The target is an Arm DNA-binding domain-containing protein from Bacteroidales, possibly a single domain of it.

Target sequence: MKSTFRILFYVKRDKQKSDGTLPIMCRITIDGQPSRFNTKMSINPKIWDAKTAVAIGKSNEAIEVNALLNEIKTSIHNVYHDLQTKENNVNAERVKNIFLGIDGKNGKIDPLKTEESAPLKLCVQNSQKLSSVSGS

Starting nanobody, numbered sequentially along the chain: QVQLVESGGGLVQPGGSLRLSCAASGFIFRNAVMSWVRQAPGEGFEWVSSIFGSGFKLDGDSAKGRFTTSRDDAKNTLYLQMSNLQPEDTGVYYCATDDNYDDDDDDESWGQGTQVTVSS

The two are predicted to dock like this:
């Protein structure tokens, strides 16, 4: 039995942060049905190539971001292939939720609890590790 | 309310080891990405590592090969095992949490930090 499976990283150009970086999103598509999540990584738009969906150049930021995106892609591939050996109806949302770790016993976070806070924070966005806030 | 309390910092000689802990409360820990971030004296913040609720880990360049991030969801605790510490690892180490995967907010909660000092 054959299914289609694709992973795409892209940036949200309408969500540029105050330090000038763009957030990186991930889209998982299985059998034409997409699911998306915010990787919580961001990237200097000057080094993001939308055509190839990678950071370009030899800066530490570009090299590290590309390595991290590859790790995410590999992990999502592993989740997908593992589920295919166990379940008949693997979809993109289920792969996403397992990768993120929100596919608990009941699935969703109770909205009555304090809803919080984005996952992976790459405090490194530019040449320095993070748009800096000098400590006092 | 989210609370994150780091501990385990201290003074260590170069080549030494430390284990940091972050006790968490006020949110559904198993659903959150937990991260370590550090700040050296006079510098900006540097991401060290993150671990997803699934157990998937991402390590920054500073952590690869020397630091191991782990979580215990039963104890709501994040750990950082640091080995082969060098003076460049001196700084305040913060625990951070984030469980919002939508594209809107850049909000995360941080602890107060724990000081790590590697004396030369």
């Amino acid at each position: 039995m054959k299914s289609t499976f694709r992973i795409l990283f892209y940036v949200k150009r309408d969500k540029q942060k105050s330090d000038g970086t763009l957030p990186i999103m991930c889209r998982i598509t299985i059998d034409g049905q997409p699911s998306r999540f915010n990787t919580k990584m961001s990237i200097n738009p000057k080094i993001w190539d939308a055509k190839t969906a990678v950071a370009i150049g030899k800066s530490n930021e570009a090299i590290e971001v590309n390595a991290l995106l590859n790790e995410i892609k590999t992990s999502i591939h592993n989740v997908y292939h593992d589920l295919q050996t166990k379940e008949n109806n693997v979809n993109a949302e289920r792969v996403k939720n397992i990768f993120l770790g929100i596919d608990g016993k009941n699935g969703k976070i109770d909205p009555l609890k304090t809803e919080e806070s984005a996952p992976l924070k790459l405090c490194v966005q530019n040449s320095q590790k993070l748009s800096s806030v000098s400590g006092s | 309310q989210v609370q994150l309390v780091e501990s385990g910092g201290g003074l260590v000689q170069p080549g030494g080891s430390l284990r940091l802990s972050c006790a968490a409360s006020g949110f559904i820990f198993r659903n959150a990405v937990m991260s370590w971030v550090r700040q050296a004296p006079g510098e900006g913040f540097e991401w060290v590592s993150s671990i997803f609720g699934s157990g998937f880990k991402l390590d920054g360049d500073s952590a690869k090969g020397r630091f191991t991030t782990s979580r215990d969801d039963a104890k709501n605790t994040l750990y950082l095992q640091m080995s082969n510490l060098q003076p460049e690892d001196t700084g305040v180490y913060y625990c951070a949490t984030d469980d919002n995967y939508d594209d809107d907010d850049d909000d995360e909660s941080w602890g107060q930090g724990t000081q790590v000092t590697v004396s030369s």

All structures and binding outcomes here are computed predictions, and none comes from an experiment.

The first variant, Y101D, is flagged for a predicted loss of affinity. Tyr101, in the binder's CDR3, forms a backbone hydrogen bond with the target's Asn38 and packs against its Leu100, Ile102 and Pro119. With aspartate, no reliable pose emerges. A short, charged side chain is probably a poor substitute for a ring among these nonpolar neighbors.

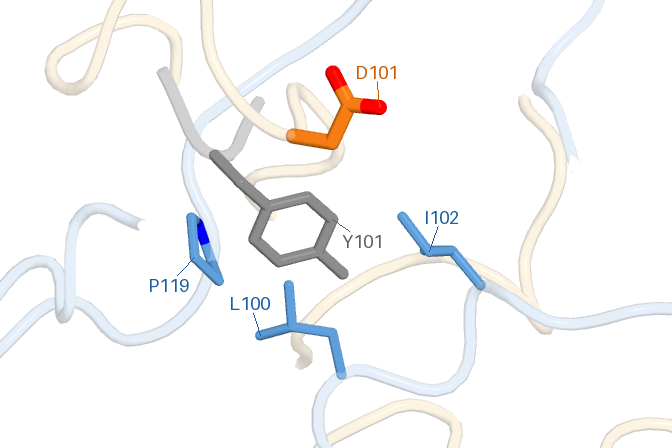
Y101D laid onto the parent pose near target Leu100, Ile102 and Pro119, with the old side chain gray, the new one orange and target residues blue. These views use one predicted model apiece and draw its polar contacts as dashes; the text counts only contacts that most of the models share.

Y101E pushes predicted binding sharply downward. Glutamate reaches one carbon farther than aspartate, but the placement of the binder is again uncertain. Extra length evidently does not make up for trading an aromatic face for a charge, and Tyr101 stays.

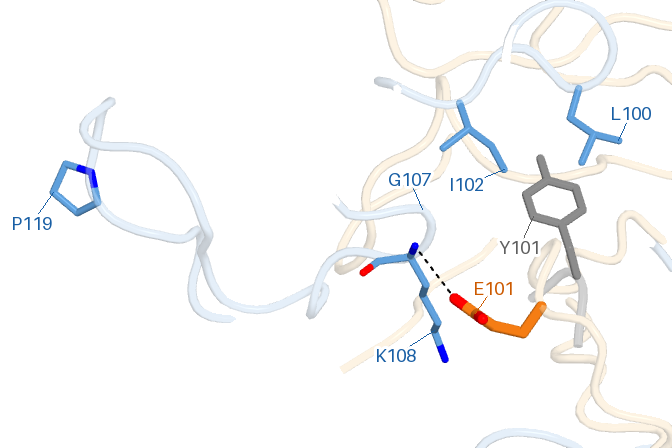
Y101E with target Leu100, Ile102, Lys108 and Pro119.

Y101F likely favors complex formation. Phenylalanine keeps the ring and the backbone bond to the target's Asn38. The pose shifts, and the side chain now packs against target Lys40 and Leu100 in place of the Leu100, Ile102 and Pro119 group, while binder Asp98 also comes to rest against Lys40. Removing the hydroxyl may let the ring settle more comfortably on nonpolar surface. This variant becomes the parent sequence.

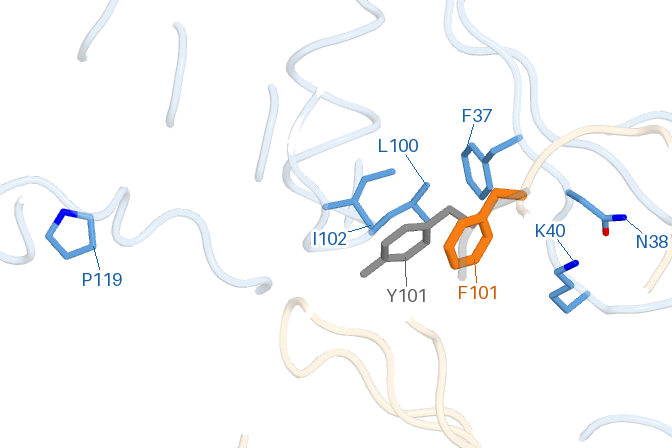
Y101F with target Asn38, Lys40, Leu100 and Ile102.

D102L is, by the prediction, a loss for binding. In the current parent, this CDR3 aspartate only grazes the target's Asn38, and after a shift in pose the leucine only grazes target Lys96. Such faint contacts do not explain the decline. Asp102 is retained.

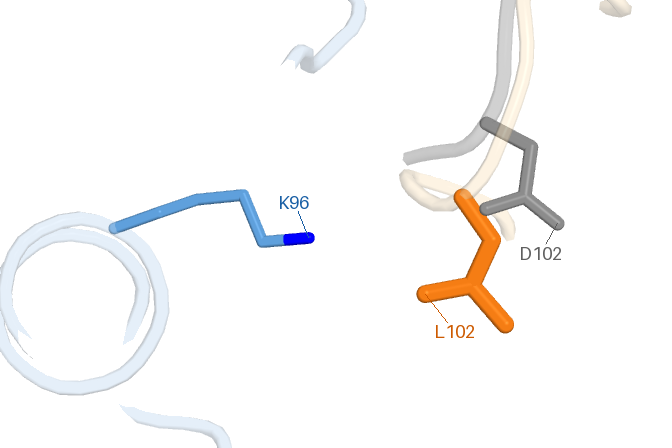
D102L near target Lys96, with the parent laid onto the new pose.

With R30Y+G53Y, the modelled association deteriorates severely. Binder Arg30, in CDR1, brushes the target's Gly101, Gly107, Lys108 and Ile109, while Gly53, in CDR2, makes a backbone hydrogen bond with target Leu100. The double mutant has no dependable pose. A large ring could crowd the close backbone approach that glycine allows, but the two effects cannot be separated. Neither mutation is kept.

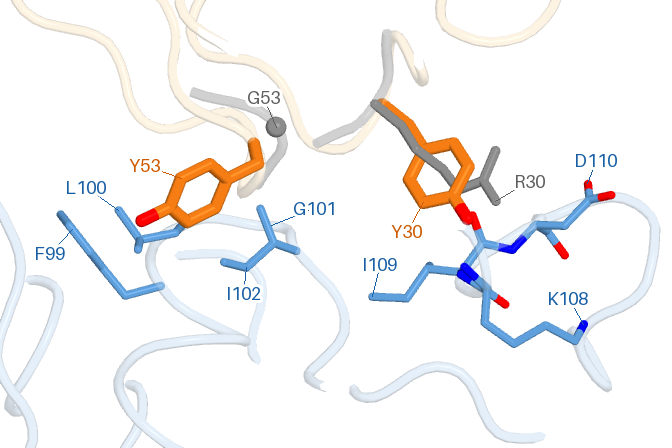
R30Y+G53Y laid onto the parent pose beside target Leu100, Gly101, Lys108 and Ile109.

For E108W, the prediction signals a gain in affinity. Glu108, in CDR3, has no lasting contact with the target, whereas tryptophan packs against its Lys40. A lysine offers a hydrocarbon stem as well as a charge, and a broad ring suits both. As the pose adjusts, binder Asp103 gives up a salt bridge with target Lys12 and packing on Met25, but gains a backbone hydrogen bond to Asn38. Binder Asp104 now lies against target Lys12 and Lys15. Trp108 joins the parent sequence.

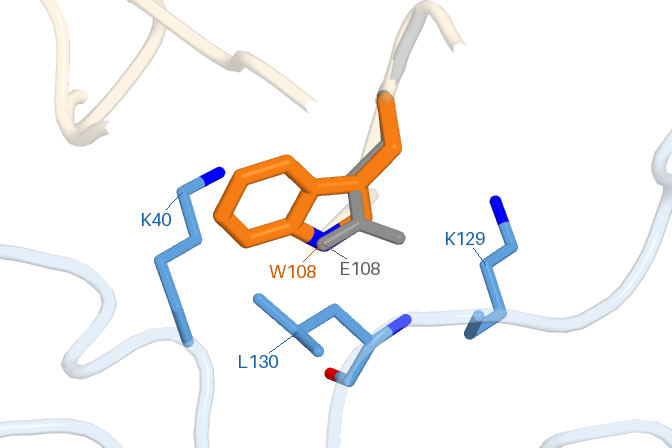
E108W with target Lys40, Lys129 and Leu130, the parent laid onto the new pose.

R30N+D107N moves computed binding upward. Binder residue 30 skims the target's Gly101 both before and after, and residue 107, in CDR3, loses a marginal contact with target Lys121. The pose shifts, and binder Asp105 gains a backbone hydrogen bond to target Lys40. The benefit may therefore be indirect, and it cannot be assigned to either asparagine alone. Both are carried forward.

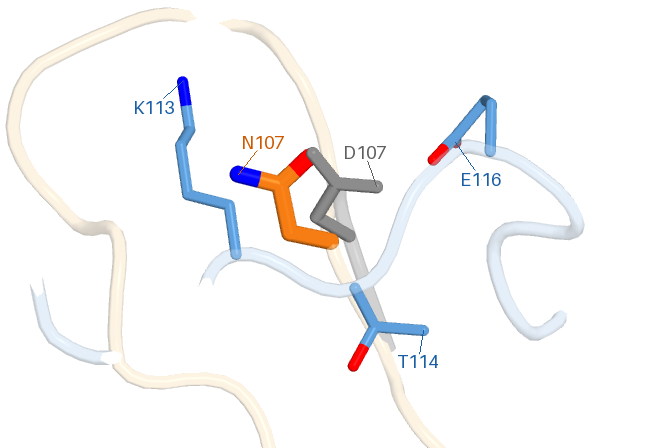
D107N with target Lys113, Thr114 and Glu116, the parent laid onto the new pose.

D106Y is expected to strongly disfavor complex formation. Asp106, in CDR3, forms salt bridges with the target's Lys17 and Lys40 and a hydrogen bond to its Asn38. In a shifted pose, tyrosine hydrogen-bonds to target Lys17 and Ser42 and packs against Lys17 and Pro119, while binder Asp104 loses its packing on target Lys12. The new contacts apparently cannot replace a negative charge shared between two lysines, so Asp106 stays.

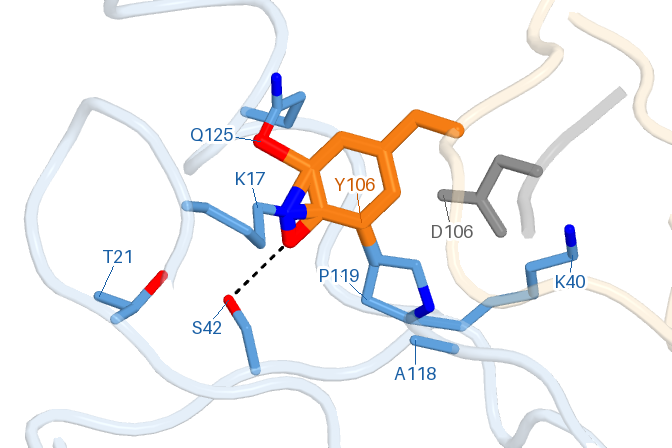
D106Y with target Lys17, Lys40, Ser42 and Pro119.

N100D+F101D reads as a large predicted loss for binding. In the parent, binder Asn100 makes a backbone hydrogen bond to the target's Lys40. Phe101 bonds to the backbone of target Asn38 and packs against Lys40, Leu100 and Ile102. The variant cannot be placed with confidence and is dropped. The result agrees with Y101D, leaving the effect of N100D itself unknown.

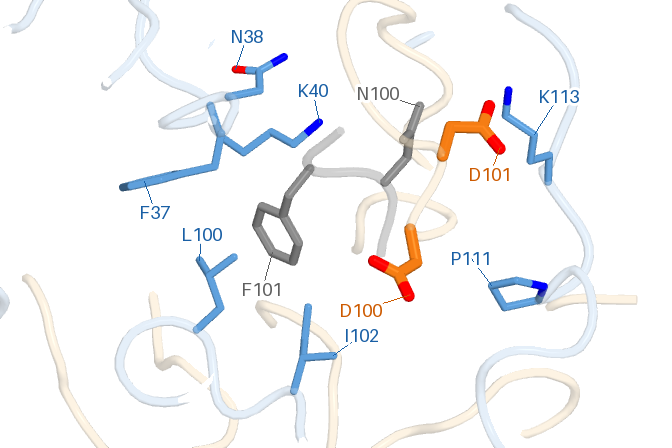
N100D+F101D laid onto the parent pose near target Asn38, Lys40, Leu100 and Ile102.

With F56Y+D99R, the association seems to weaken greatly in the model. Binder Phe56, in CDR2, rests on a helical surface formed by the target's Glu71, Ile72, Ser75 and Phe99, while Asp99, in CDR3, has no persistent target contact. No trustworthy pose remains. The added hydroxyl may fit badly, or arginine may be unwelcome near a lysine-rich surface, but the pair does not distinguish these possibilities. The parent is unchanged.

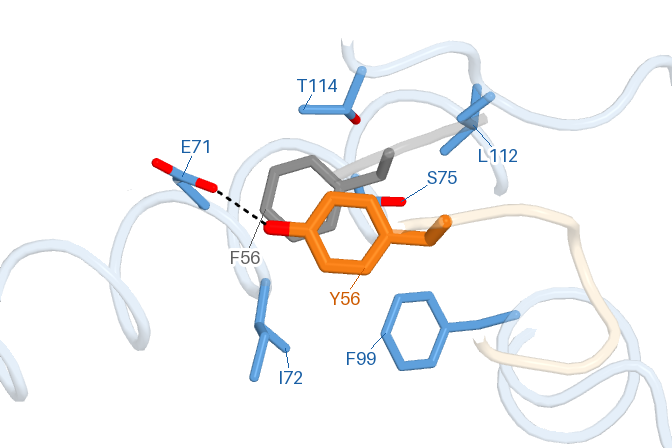
F56Y with target Glu71, Ile72, Ser75 and Phe99.

F101W+D106A points to a drop in predicted affinity. Tryptophan preserves the contacts of binder Phe101 and adds the target's Phe37, but alanine gives up the salt bridges and hydrogen bond of Asp106. In the shifted pose, binder Val33 reaches target Lys40 while binder Asp105 loses its bond to that residue. The missing charge is a plausible cause, given D106Y, although tryptophan is not tested alone. Both mutations are set aside.

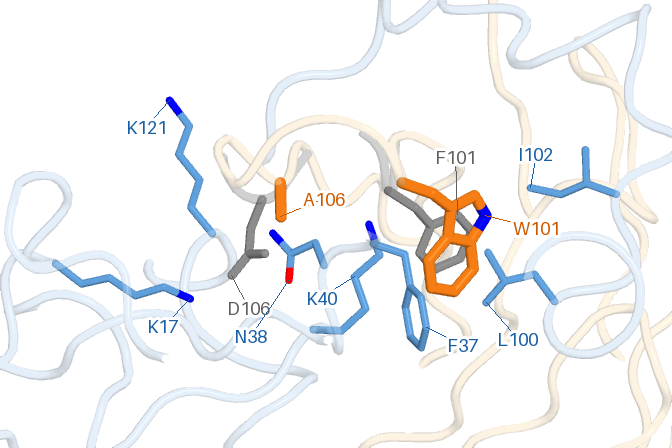
F101W+D106A with target Lys17, Phe37, Asn38, Lys40 and Leu100.

S35Q+D105F leaves computed binding essentially where it was. Binder residue 35, in CDR1, has no steady target contact as either serine or glutamine. Phe105 keeps the hydrogen bond that Asp105 makes to the target's Lys40, despite a shift in pose. That bond uses the binder's backbone, which may explain why so different a side chain is tolerated. The parent sequence stands.

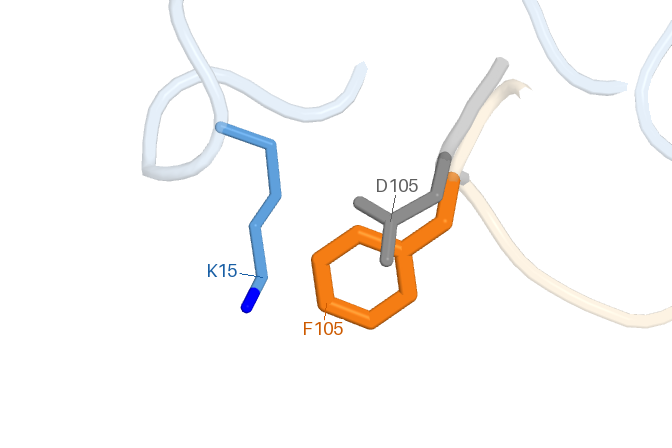
D105F near target Lys15.

F101V+W108L likely disfavors complex formation by a wide margin. It removes both binder rings that pack against the target's Lys40, one of which also covers its Leu100 and Ile102, and the pose becomes uncertain. Valine and leucine are nonpolar too, so size or flatness probably matters at one or both positions. The rings are retained.

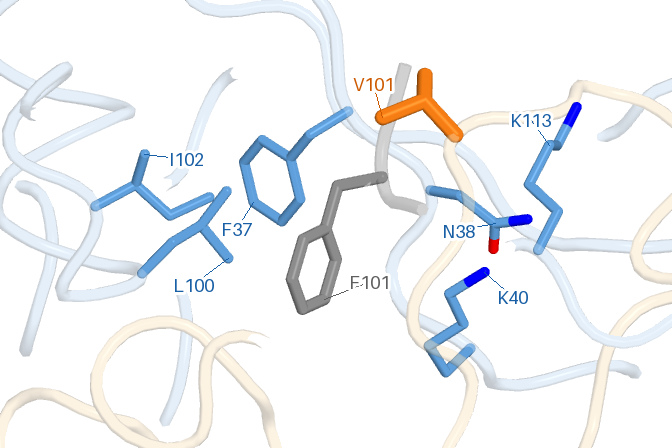
F101V laid onto the parent pose near target Asn38, Lys40, Leu100 and Ile102.

The reversion F101Y comes out as a predicted loss for binding. Tyrosine keeps the backbone bond to the target's Asn38, but in the shifted pose it packs only against Leu100, losing Lys40 and Ile102. Phenylalanine is thus preferred over tyrosine in two sequence backgrounds, which suggests that the hydroxyl is a liability here. Phe101 stays.

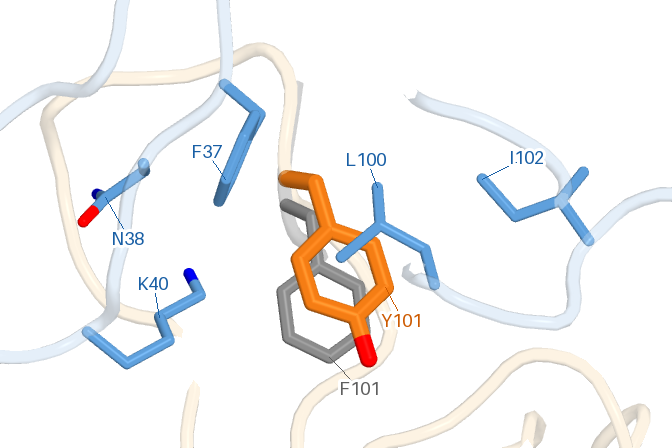
F101Y with target Asn38, Lys40, Leu100 and Ile102.

With F52W, the modelled association appears to weaken. Both rings at this CDR2 position pack against the target's Leu100. The pose shifts, and binder Asn107 picks up a contact with target Lys113. The contacts offer no clear reason for the decline, although the larger ring may fit less well. The mutation is not kept.

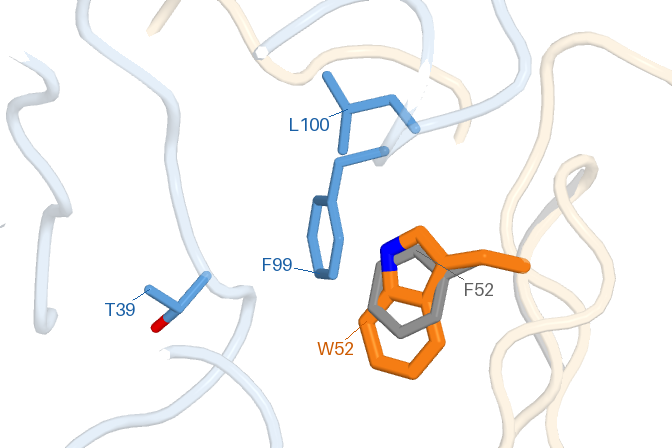
F52W with target Thr39, Phe99 and Leu100.

F52K is flagged for a steep fall in predicted affinity. Lysine replaces the ring lying on the target's Leu100 with a flexible, charged chain, and no convincing pose is found. Together with F52W, this suggests a site that prefers a nonpolar side chain of about phenylalanine's size. Phe52 remains.

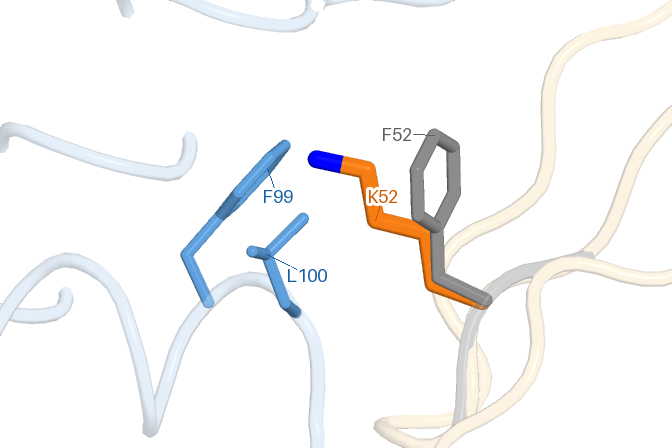
F52K laid onto the parent pose beside target Phe99 and Leu100.

F52Y+F101D drives predicted binding far downward. Binder Tyr52 still packs against the target's Leu100, adds Phe99 and hydrogen-bonds to the backbone of Thr39. Binder Asp101, however, loses the packing of phenylalanine and scarcely reaches target Asn38. The pose shifts, and binder Asn100 and Asp105 both lose their backbone bonds to target Lys40. Aspartate at 101 is the likelier cause, given Y101D, but F52Y is not isolated. Neither is adopted.

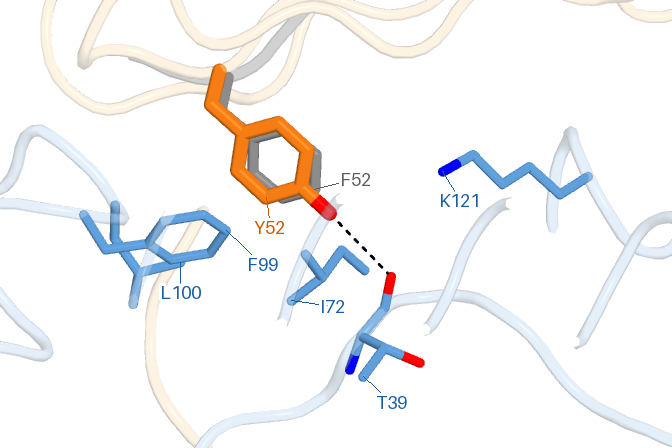
F52Y with target Thr39, Ile72, Phe99 and Leu100.

The best design overall is R30N+Y101F+D107N+E108W. It is predicted to bind far better than the starting nanobody, with a confidently modelled interface.

Final sequence: QVQLVESGGGLVQPGGSLRLSCAASGFIFNNAVMSWVRQAPGEGFEWVSSIFGSGFKLDGDSAKGRFTTSRDDAKNTLYLQMSNLQPEDTGVYYCATDDNFDDDDDNWSWGQGTQVTVSS

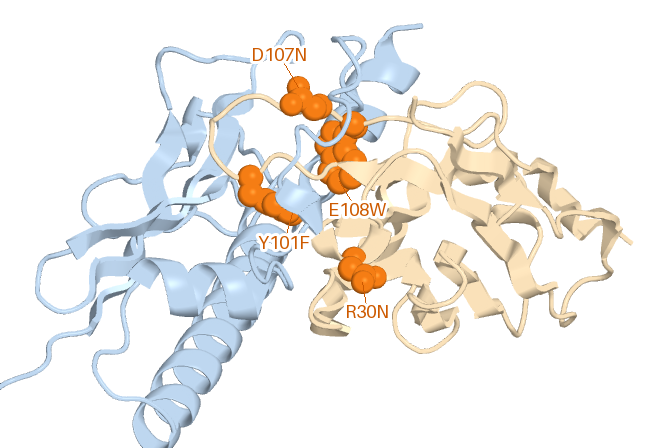
The final complex, with the target pale blue, the binder pale orange and the side chains that differ from the start shown as orange spheres.

For this target, the predictions favor a binder that combines nonpolar packing with an acidic CDR3. Binder position 101 does best with phenylalanine, which covers target Lys40, Leu100 and Ile102 while its backbone pairs with Asn38. Position 108 benefits from tryptophan against target Lys40. Position 106 favors aspartate between target Lys17 and Lys40, and binder Asp98 adds another salt bridge to Lys40. Binder residues 100, 103 and 105 contribute backbone hydrogen bonds to target Asn38 or Lys40, and the side chain at 105 appears open to change. The asparagines at 30 and 107 are supported only as a pair.

In CDR2, the predictions favor phenylalanine at 52 against target Leu100. Binder Gly53 and Ser54 bond to the target backbone at Leu100 and Phe99, while Phe56, Leu58 and framework Trp47 cover the helix bearing target Leu68, Glu71 and Ile72. These five residues are sensible to preserve, though none is mutated alone. The changes to avoid are an acid or an added hydroxyl at binder position 101, lysine or tryptophan at 52, leucine at 102, and removal of the charge at 106.